The target is a CdiI immunity protein domain-containing protein from Variovorax.

Target sequence: MKRYELIENLTEVYFGQDYDYFGETGAEIMAEYRKACTPAELEALRVEIVDFMRSHPDLETDFPRRFERPAQPEDFGSTIREFLESVLAALK

Starting minibinder sequence: SPFDHLTKEERQALIKELEPIEAAARAAIRQLRQQLKEKGEDNKELNAALAAALQKLGITMKMIFHAQ

Predicted starting complex, target first:
Amino acid sequence: MKRYELIENLTEVYFGQDYDYFGETGAEIMAEYRKACTPAELEALRVEIVDFMRSHPDLETDFPRRFERPAQPEDFGSTIREFLESVLAALK
Amino acid sequence: SPFDHLTKEERQALIKELEPIEAAARAAIRQLRQQLKEKGEDNKELNAALAAALQKLGITMKMIFHAQ
């Protein structure tokens, strides 16, 4: 199993080139993501994000090196830190 | 990945089965959004159908992602 597979899925599928199929705002996109996931998958994603942020102090350099840069609707900010924090808030 | 036990050939076969399902979900979403514009954004039957199509798209794309 690849490390950070759920982050990769989130960014490629839900915040990728076709993100607007799922919603106009990051909050709307995350609502659709939650509908497609089990509670266990949602918790695993939260754990992956927290682990990545703790393990990579320079998010702005390290995240795009590992994953495609996500499409960021305005409600999810303009930095990777803002994006990841907004995803975490939507998982509560 | 739920598909780690599959061979590369089996994963490719699965992707080929899922691709038309993805395309159908995308087409359904486009049609439902157009119908909502024409009939009213608060149409409950159309919104329920849209939610189901969006969930189907998300699940299908996740399966394709894991099968790659």

Every structure and outcome here reflects a computed view of the interface, not a laboratory measurement.

## Design 1: Q55L

How does Q55L change affinity for the target?

Prediction: It probably raises it a great deal. On the binder's second helix, Q55 rests against target K35 and hydrogen-bonds to its backbone. Leucine gives up that bond but lies against both K35 and A36. The hydrocarbon stem of lysine and the methyl group of alanine seem to offer a patch that suits a nonpolar partner. This design becomes the baseline.

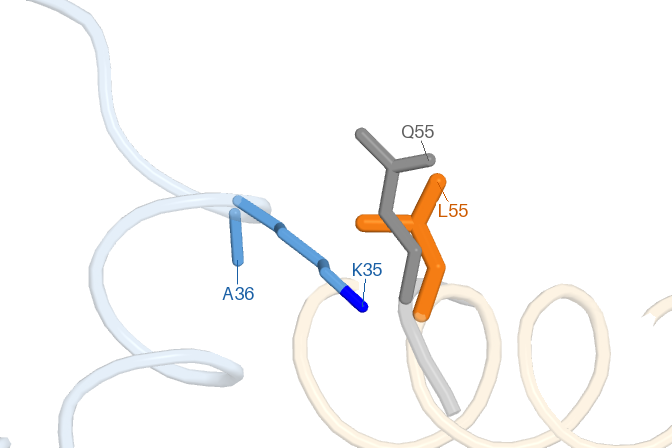
Q55L beside target K35 and A36, with the old side chain in gray, the new one in orange and target residues in blue. Only one of the repeated predictions is pictured each time, with dashes for its possible hydrogen bonds; the text goes by what most predictions agree on, which may be fewer bonds.

## Design 2: F65K

How would F65K change the interaction with the target?

Prediction: It would weaken it sharply. The ring of F65, near the end of the binder's second helix, lies across target E5, E8, N9 and E12. Lysine might look like a match for these mostly acidic neighbors, yet the variant cannot be placed reliably on the target. The broad ring probably offers more here than a complementary charge does.

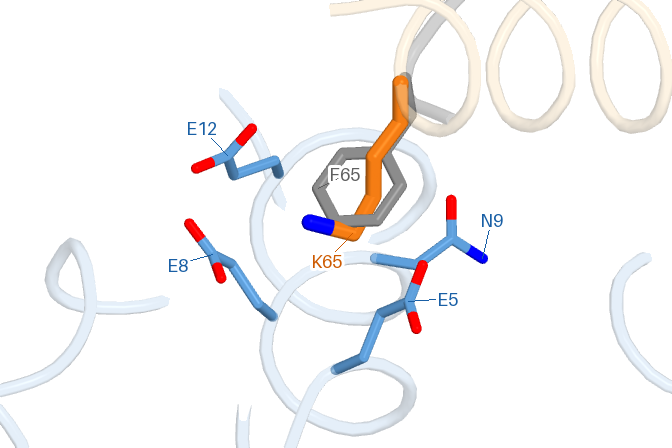
F65K laid onto the baseline pose, with target E5, E8, N9 and E12.

## Design 3: L57K

If L57K were made, would binding to the target suffer?

Prediction: Yes, binding is expected to suffer badly. In the baseline, L57 on the binder's second helix nestles against target Y21 and F22. With lysine there, no dependable arrangement of the complex emerges, plausibly because burying a charge against these rings is costly.

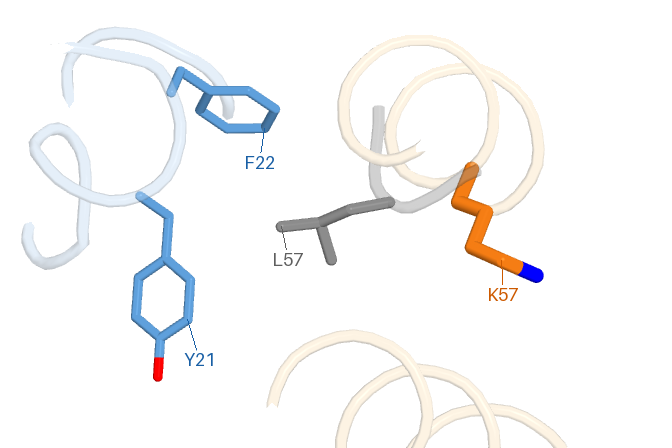
L57K laid onto the baseline pose, with target Y21 and F22.

## Design 4: L55F

How does binding shift, if at all, with the L55F variant?

Prediction: Modelled binding shifts downward. Phenylalanine meets target K35 and A36 just as leucine does. Elsewhere, binder I59 gains contact with A36, while binder R33 loses its hydrogen bond to the backbone of target D20. The bulkier ring may nudge the binder enough to disturb the other helix, so leucine stays.

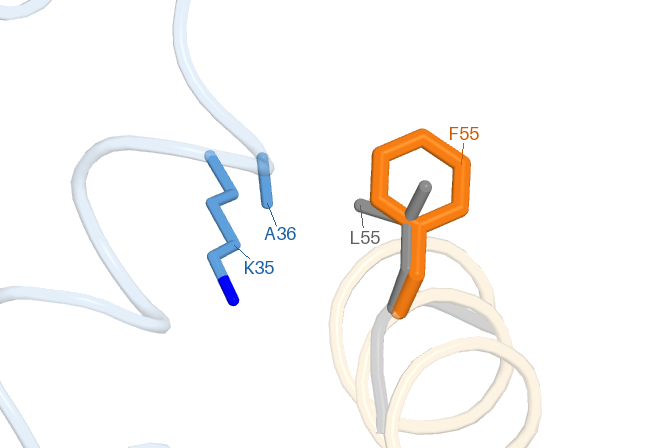
L55F beside target K35 and A36.

## Design 5: D4P/R30D

What does D4P/R30D do to the strength of the complex?

Prediction: It weakens the modelled complex. Binder position 4 lies in a loop and has no lasting contact with the target as either residue. R30, on the first helix, leans on target Y21 and hydrogen-bonds to it. Aspartate does neither, and the binder settles in a different pose. Losing the hold on Y21 is a plausible cause, but this design cannot separate the two changes.

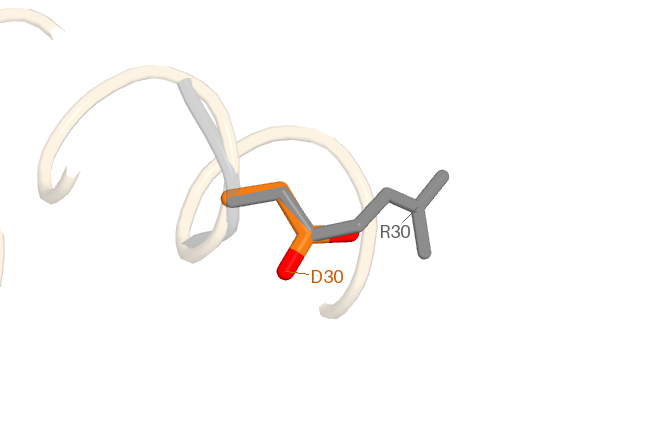
R30D with the old binder laid onto the new pose and no target residue near enough to draw.

## Design 6: L54Y

How does L54Y change affinity for the target?

Prediction: It probably lowers it. L54, on the binder's second helix, touches target F22 and E32. Tyrosine instead meets target V13, D18 and Y21, hydrogen-bonding to D18, and the binder sits differently. The large ring may not fit the original site, and its new contacts apparently do not repay the rearrangement.

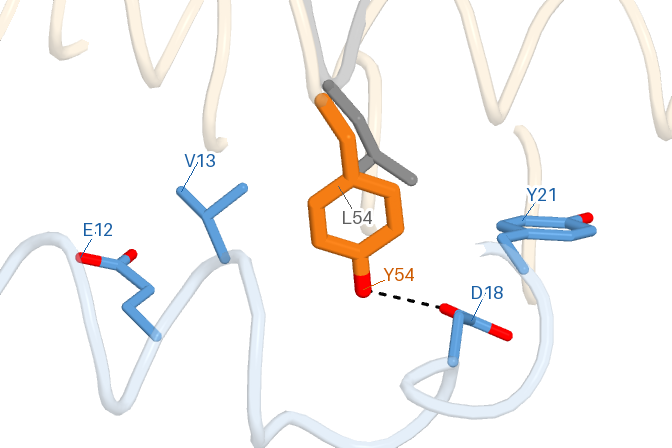
L54Y with the old binder laid onto the new pose, beside target E12, V13, D18 and Y21.

## Design 7: L54I/M61V

How would L54I/M61V change the interaction with the target?

Prediction: It would weaken it greatly. On the binder's second helix, L54 contacts target F22 and E32, and M61 reaches target V13. The variant has no trustworthy placement from which to read new contacts. Both replacements branch close to the backbone, which suits a helix less well, and valine also has less reach than methionine. Either change could be responsible.

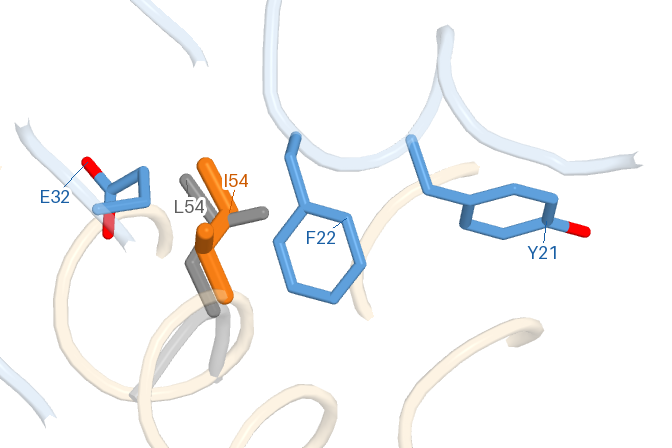
L54I laid onto the baseline pose, with target Y21, F22 and E32.

## Design 8: G58A

If G58A were made, would binding to the target suffer?

Prediction: Yes, computed binding would suffer severely. G58, on the binder's second helix, only grazes target Y14 and F22. Alanine presses against F22, but binder R33 loses its bond to the target's D20 backbone, and binder L55 and F65 lose contact with target K35 and E12, respectively. Even a methyl group seems to act as a wedge where the helix passes this close.

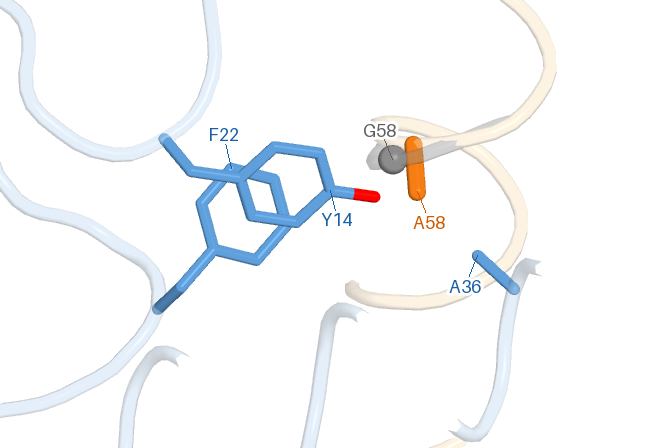
G58A beside target Y14, F22 and A36.

## Design 9: R30M

How does binding shift, if at all, with R30M?

Prediction: It is expected to shift downward. Binder R30 lies against target Y21 and hydrogen-bonds to it, whereas methionine finds no stable partner and the pose changes. Methionine is long and flexible too, so the result suggests that arginine's flat, polar tip matters here.

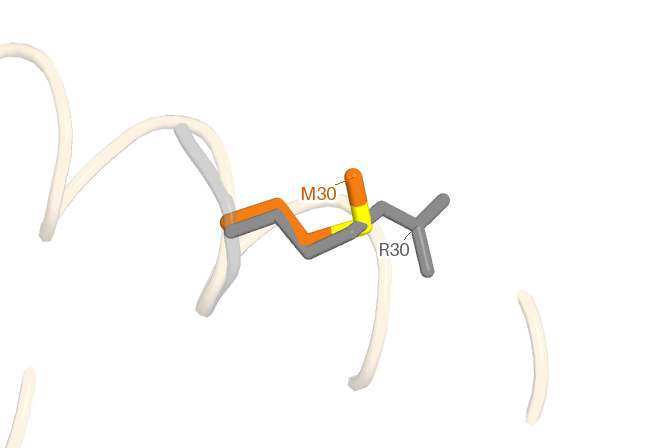
R30M with the old binder laid onto the new pose and no target residue within drawing range.

## Design 10: M61F

What does M61F do to the strength of the complex?

Prediction: It weakens the computed complex substantially. Binder M61 touches target V13, but with phenylalanine the binder's position becomes uncertain. Both side chains are nonpolar, so shape is the likelier problem: a rigid ring may not fit where a slender chain can bend.

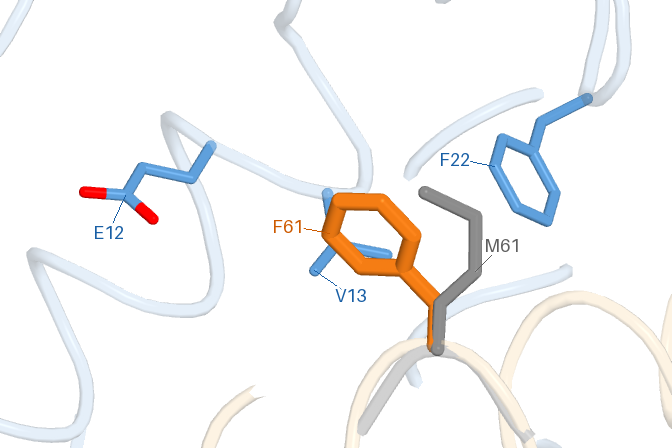
M61F laid onto the baseline pose, with target E12, V13 and F22.

## Design 11: K62L

How does K62L change affinity for the target?

Prediction: It probably lowers it. K62, on the binder's second helix, forms a salt bridge with target E41 and a hydrogen bond to the backbone of target A36. Leucine still touches E41 but can make neither polar interaction, and the binder adopts another pose. This site appears to call for lysine's charged amino group.

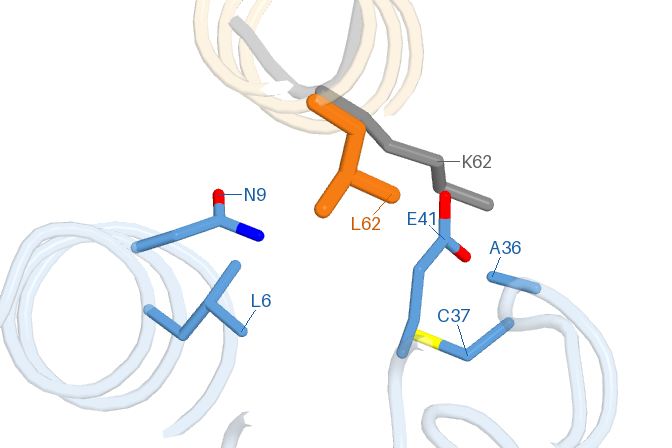
K62L with the old binder laid onto the new pose, beside target L6, N9, A36, C37 and E41.

## Design 12: R26Y

How would R26Y change the interaction with the target?

Prediction: It would weaken it by a wide margin. R26, on the binder's first helix, lies against target D18 and Y21 and forms a salt bridge with D18. Tyrosine keeps both neighbors but loses the charge pairing. Binder R30 and L57 also stop resting on Y21, and binder R33 loses its bond to the target's D20 backbone. A positive charge here may anchor the surrounding contacts.

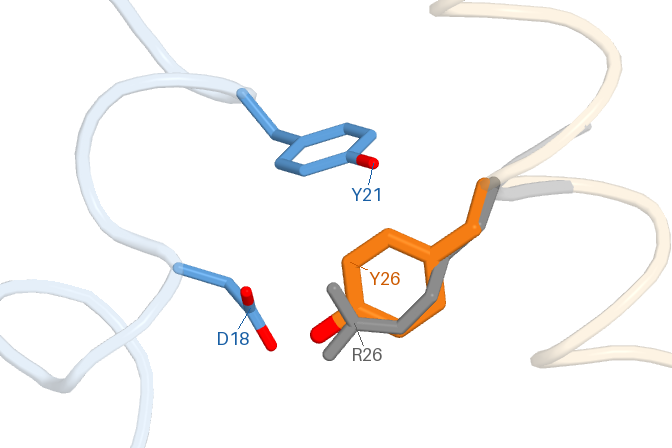
R26Y beside target D18 and Y21.

## Design 13: R30L/L55M

If R30L/L55M were made, would binding to the target suffer?

Prediction: Yes, modelled binding would suffer. Leucine at binder position 30 still touches target Y21 but cannot make arginine's hydrogen bond. Methionine at 55 keeps contact with target K35 and loses A36. The bond from binder R33 to the target's D20 backbone also disappears. Each change gives something up, so neither can take the blame alone.

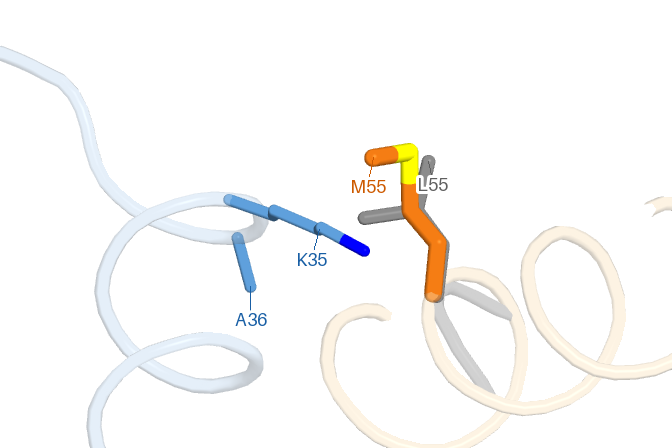
L55M beside target K35 and A36.

## Design 14: L55G

How does binding shift, if at all, with the L55G variant?

Prediction: Computed binding shifts steeply downward. Binder L55 covers target K35 and A36, while glycine merely brushes target E32. Removing the side chain leaves that patch bare and may also loosen the helix. Together with the other variants at 55, this points to a need for a nonpolar group of leucine's size and shape.

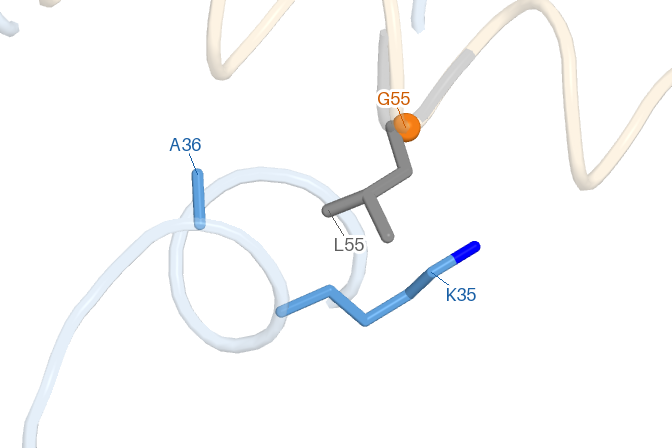
L55G beside target K35 and A36.

## Design 15: D4P

What does D4P alone do to the strength of the complex?

Prediction: It is expected to weaken it. Neither aspartate nor proline in this binder loop keeps steady contact with the target. Binder R30 no longer rests against target Y21, but the contacts do not explain how the loop change leads to that. The decline in design 5 therefore cannot be assigned to R30D alone.

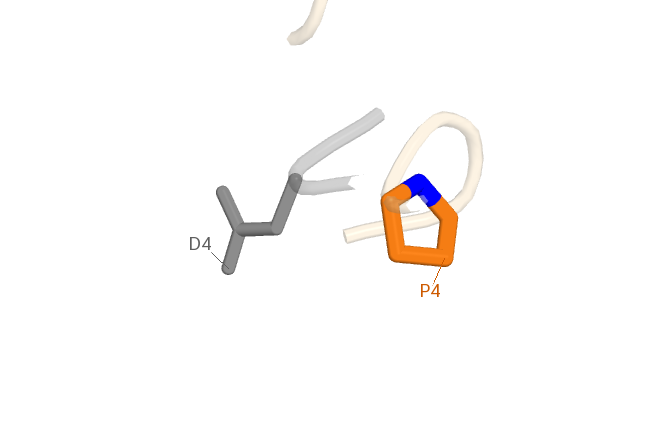
D4P with the old binder laid onto the new pose and no target residue close enough to show.

## Design 16: R26K

How does R26K change affinity for the target?

Prediction: It probably raises it greatly. Like arginine, lysine at binder position 26 touches target D18 and Y21 and forms the salt bridge with D18. Binder M61 gains contact with target F22, although binder E22 now sits near the similarly charged D18. The slimmer side chain may let the binder seat better, but the contacts do not fully explain so large a gain. The baseline now carries R26K/Q55L.

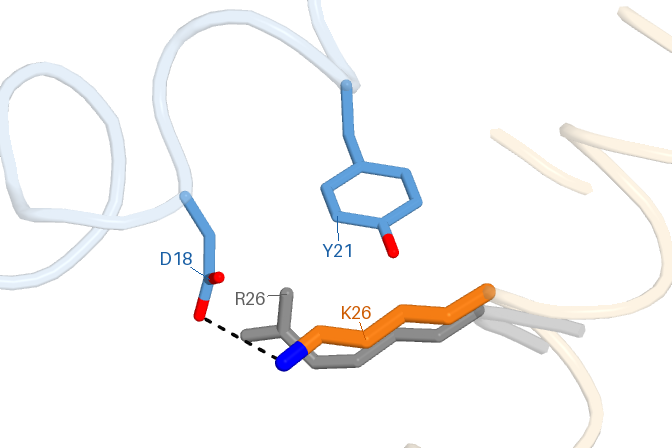
R26K beside target D18 and Y21.

## Design 17: L54K/M61K

How would L54K/M61K change the interaction with the target?

Prediction: It would strengthen it. Binder K54 keeps leucine's contacts with target F22 and E32 and adds a hydrogen bond to the F22 backbone. Binder K61 keeps methionine's contacts with target V13 and F22 and reaches D18 to form a salt bridge. Binder R33 also comes to rest on target Y21, while K26 fits less closely against D18 but retains its salt bridge.

The flexible lysine stems seem to preserve the nonpolar fit while their tips add polar bonds, though neither change is tested alone. Both join the baseline.

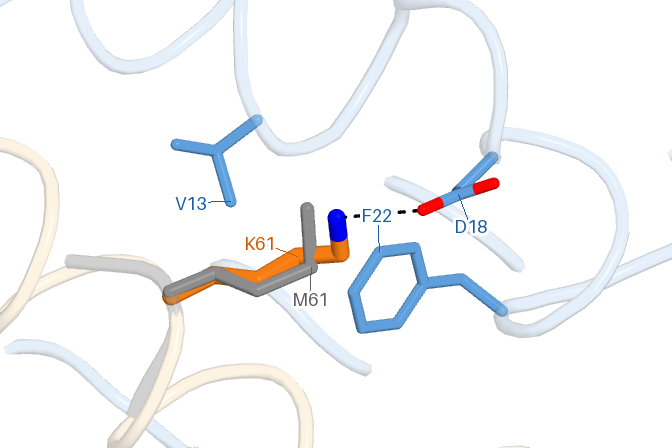
M61K beside target V13, D18 and F22.

## Design 18: I29Y/L57I

If I29Y/L57I were made, would binding to the target suffer?

Prediction: Yes, binding is expected to suffer. Position 29, on the binder's first helix, still touches target Y21, and position 57 still touches Y21 and F22. However, binder R33 loses its hydrogen bonds to the backbones of target D20 and Y21. Altered shapes around Y21 may push R33 out of line, through either change or both. Neither is kept.

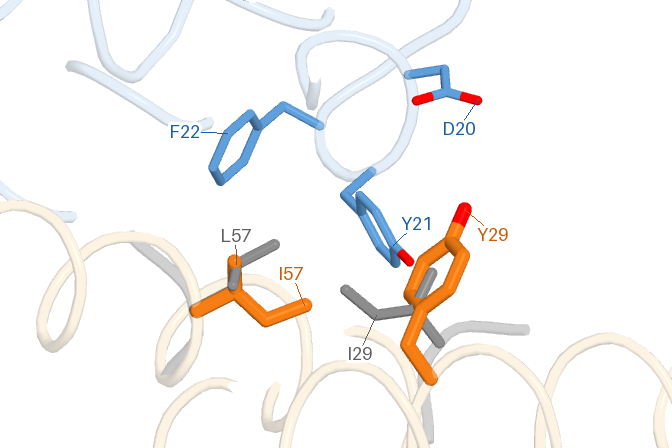
I29Y/L57I beside target D20, Y21 and F22.

## What the predictions favor

The best overall is design 17, which carries R26K/L54K/Q55L/M61K. Its interface is modelled with confidence, and it is predicted to bind far better than the starting design.

Final sequence: SPFDHLTKEERQALIKELEPIEAAAKAAIRQLRQQLKEKGEDNKELNAALAAAKLKLGITKKMIFHAQ

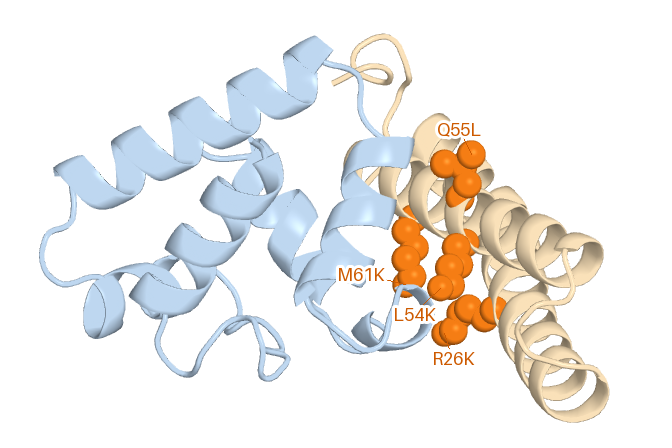
The whole final complex, with the target in pale blue, the binder in pale orange and the side chains that differ from the start as orange spheres.

The predictions favor a binder that surrounds target Y21 and F22 with snug nonpolar contacts and reaches nearby acids and backbone atoms with long, positive side chains. On the binder's first helix, that means lysine at 26 for target D18, isoleucine at 29 against Y21, and arginines at 30 and 33 for hydrogen bonds around D20 and Y21.

On the second helix, they favor leucine at 55 against target K35 and A36, leucine at 57 against the target's aromatic pair, and glycine at 58 where room appears scarce. Lysines at 54 and 61 do well together, and lysine at 62 pairs with target E41. Binder F65 covers the target helix from E5 to E12, with the unvaried H66 bonding to E5 beside it.

The predictions discourage aromatic rings at binder positions 26, 54, 55 and 61, lysine at 57 or 65, and loss of the positive charge at 26, 30 or 62. They also count against removing the side chain at 55, adding even a methyl group at 58, or placing proline at 4.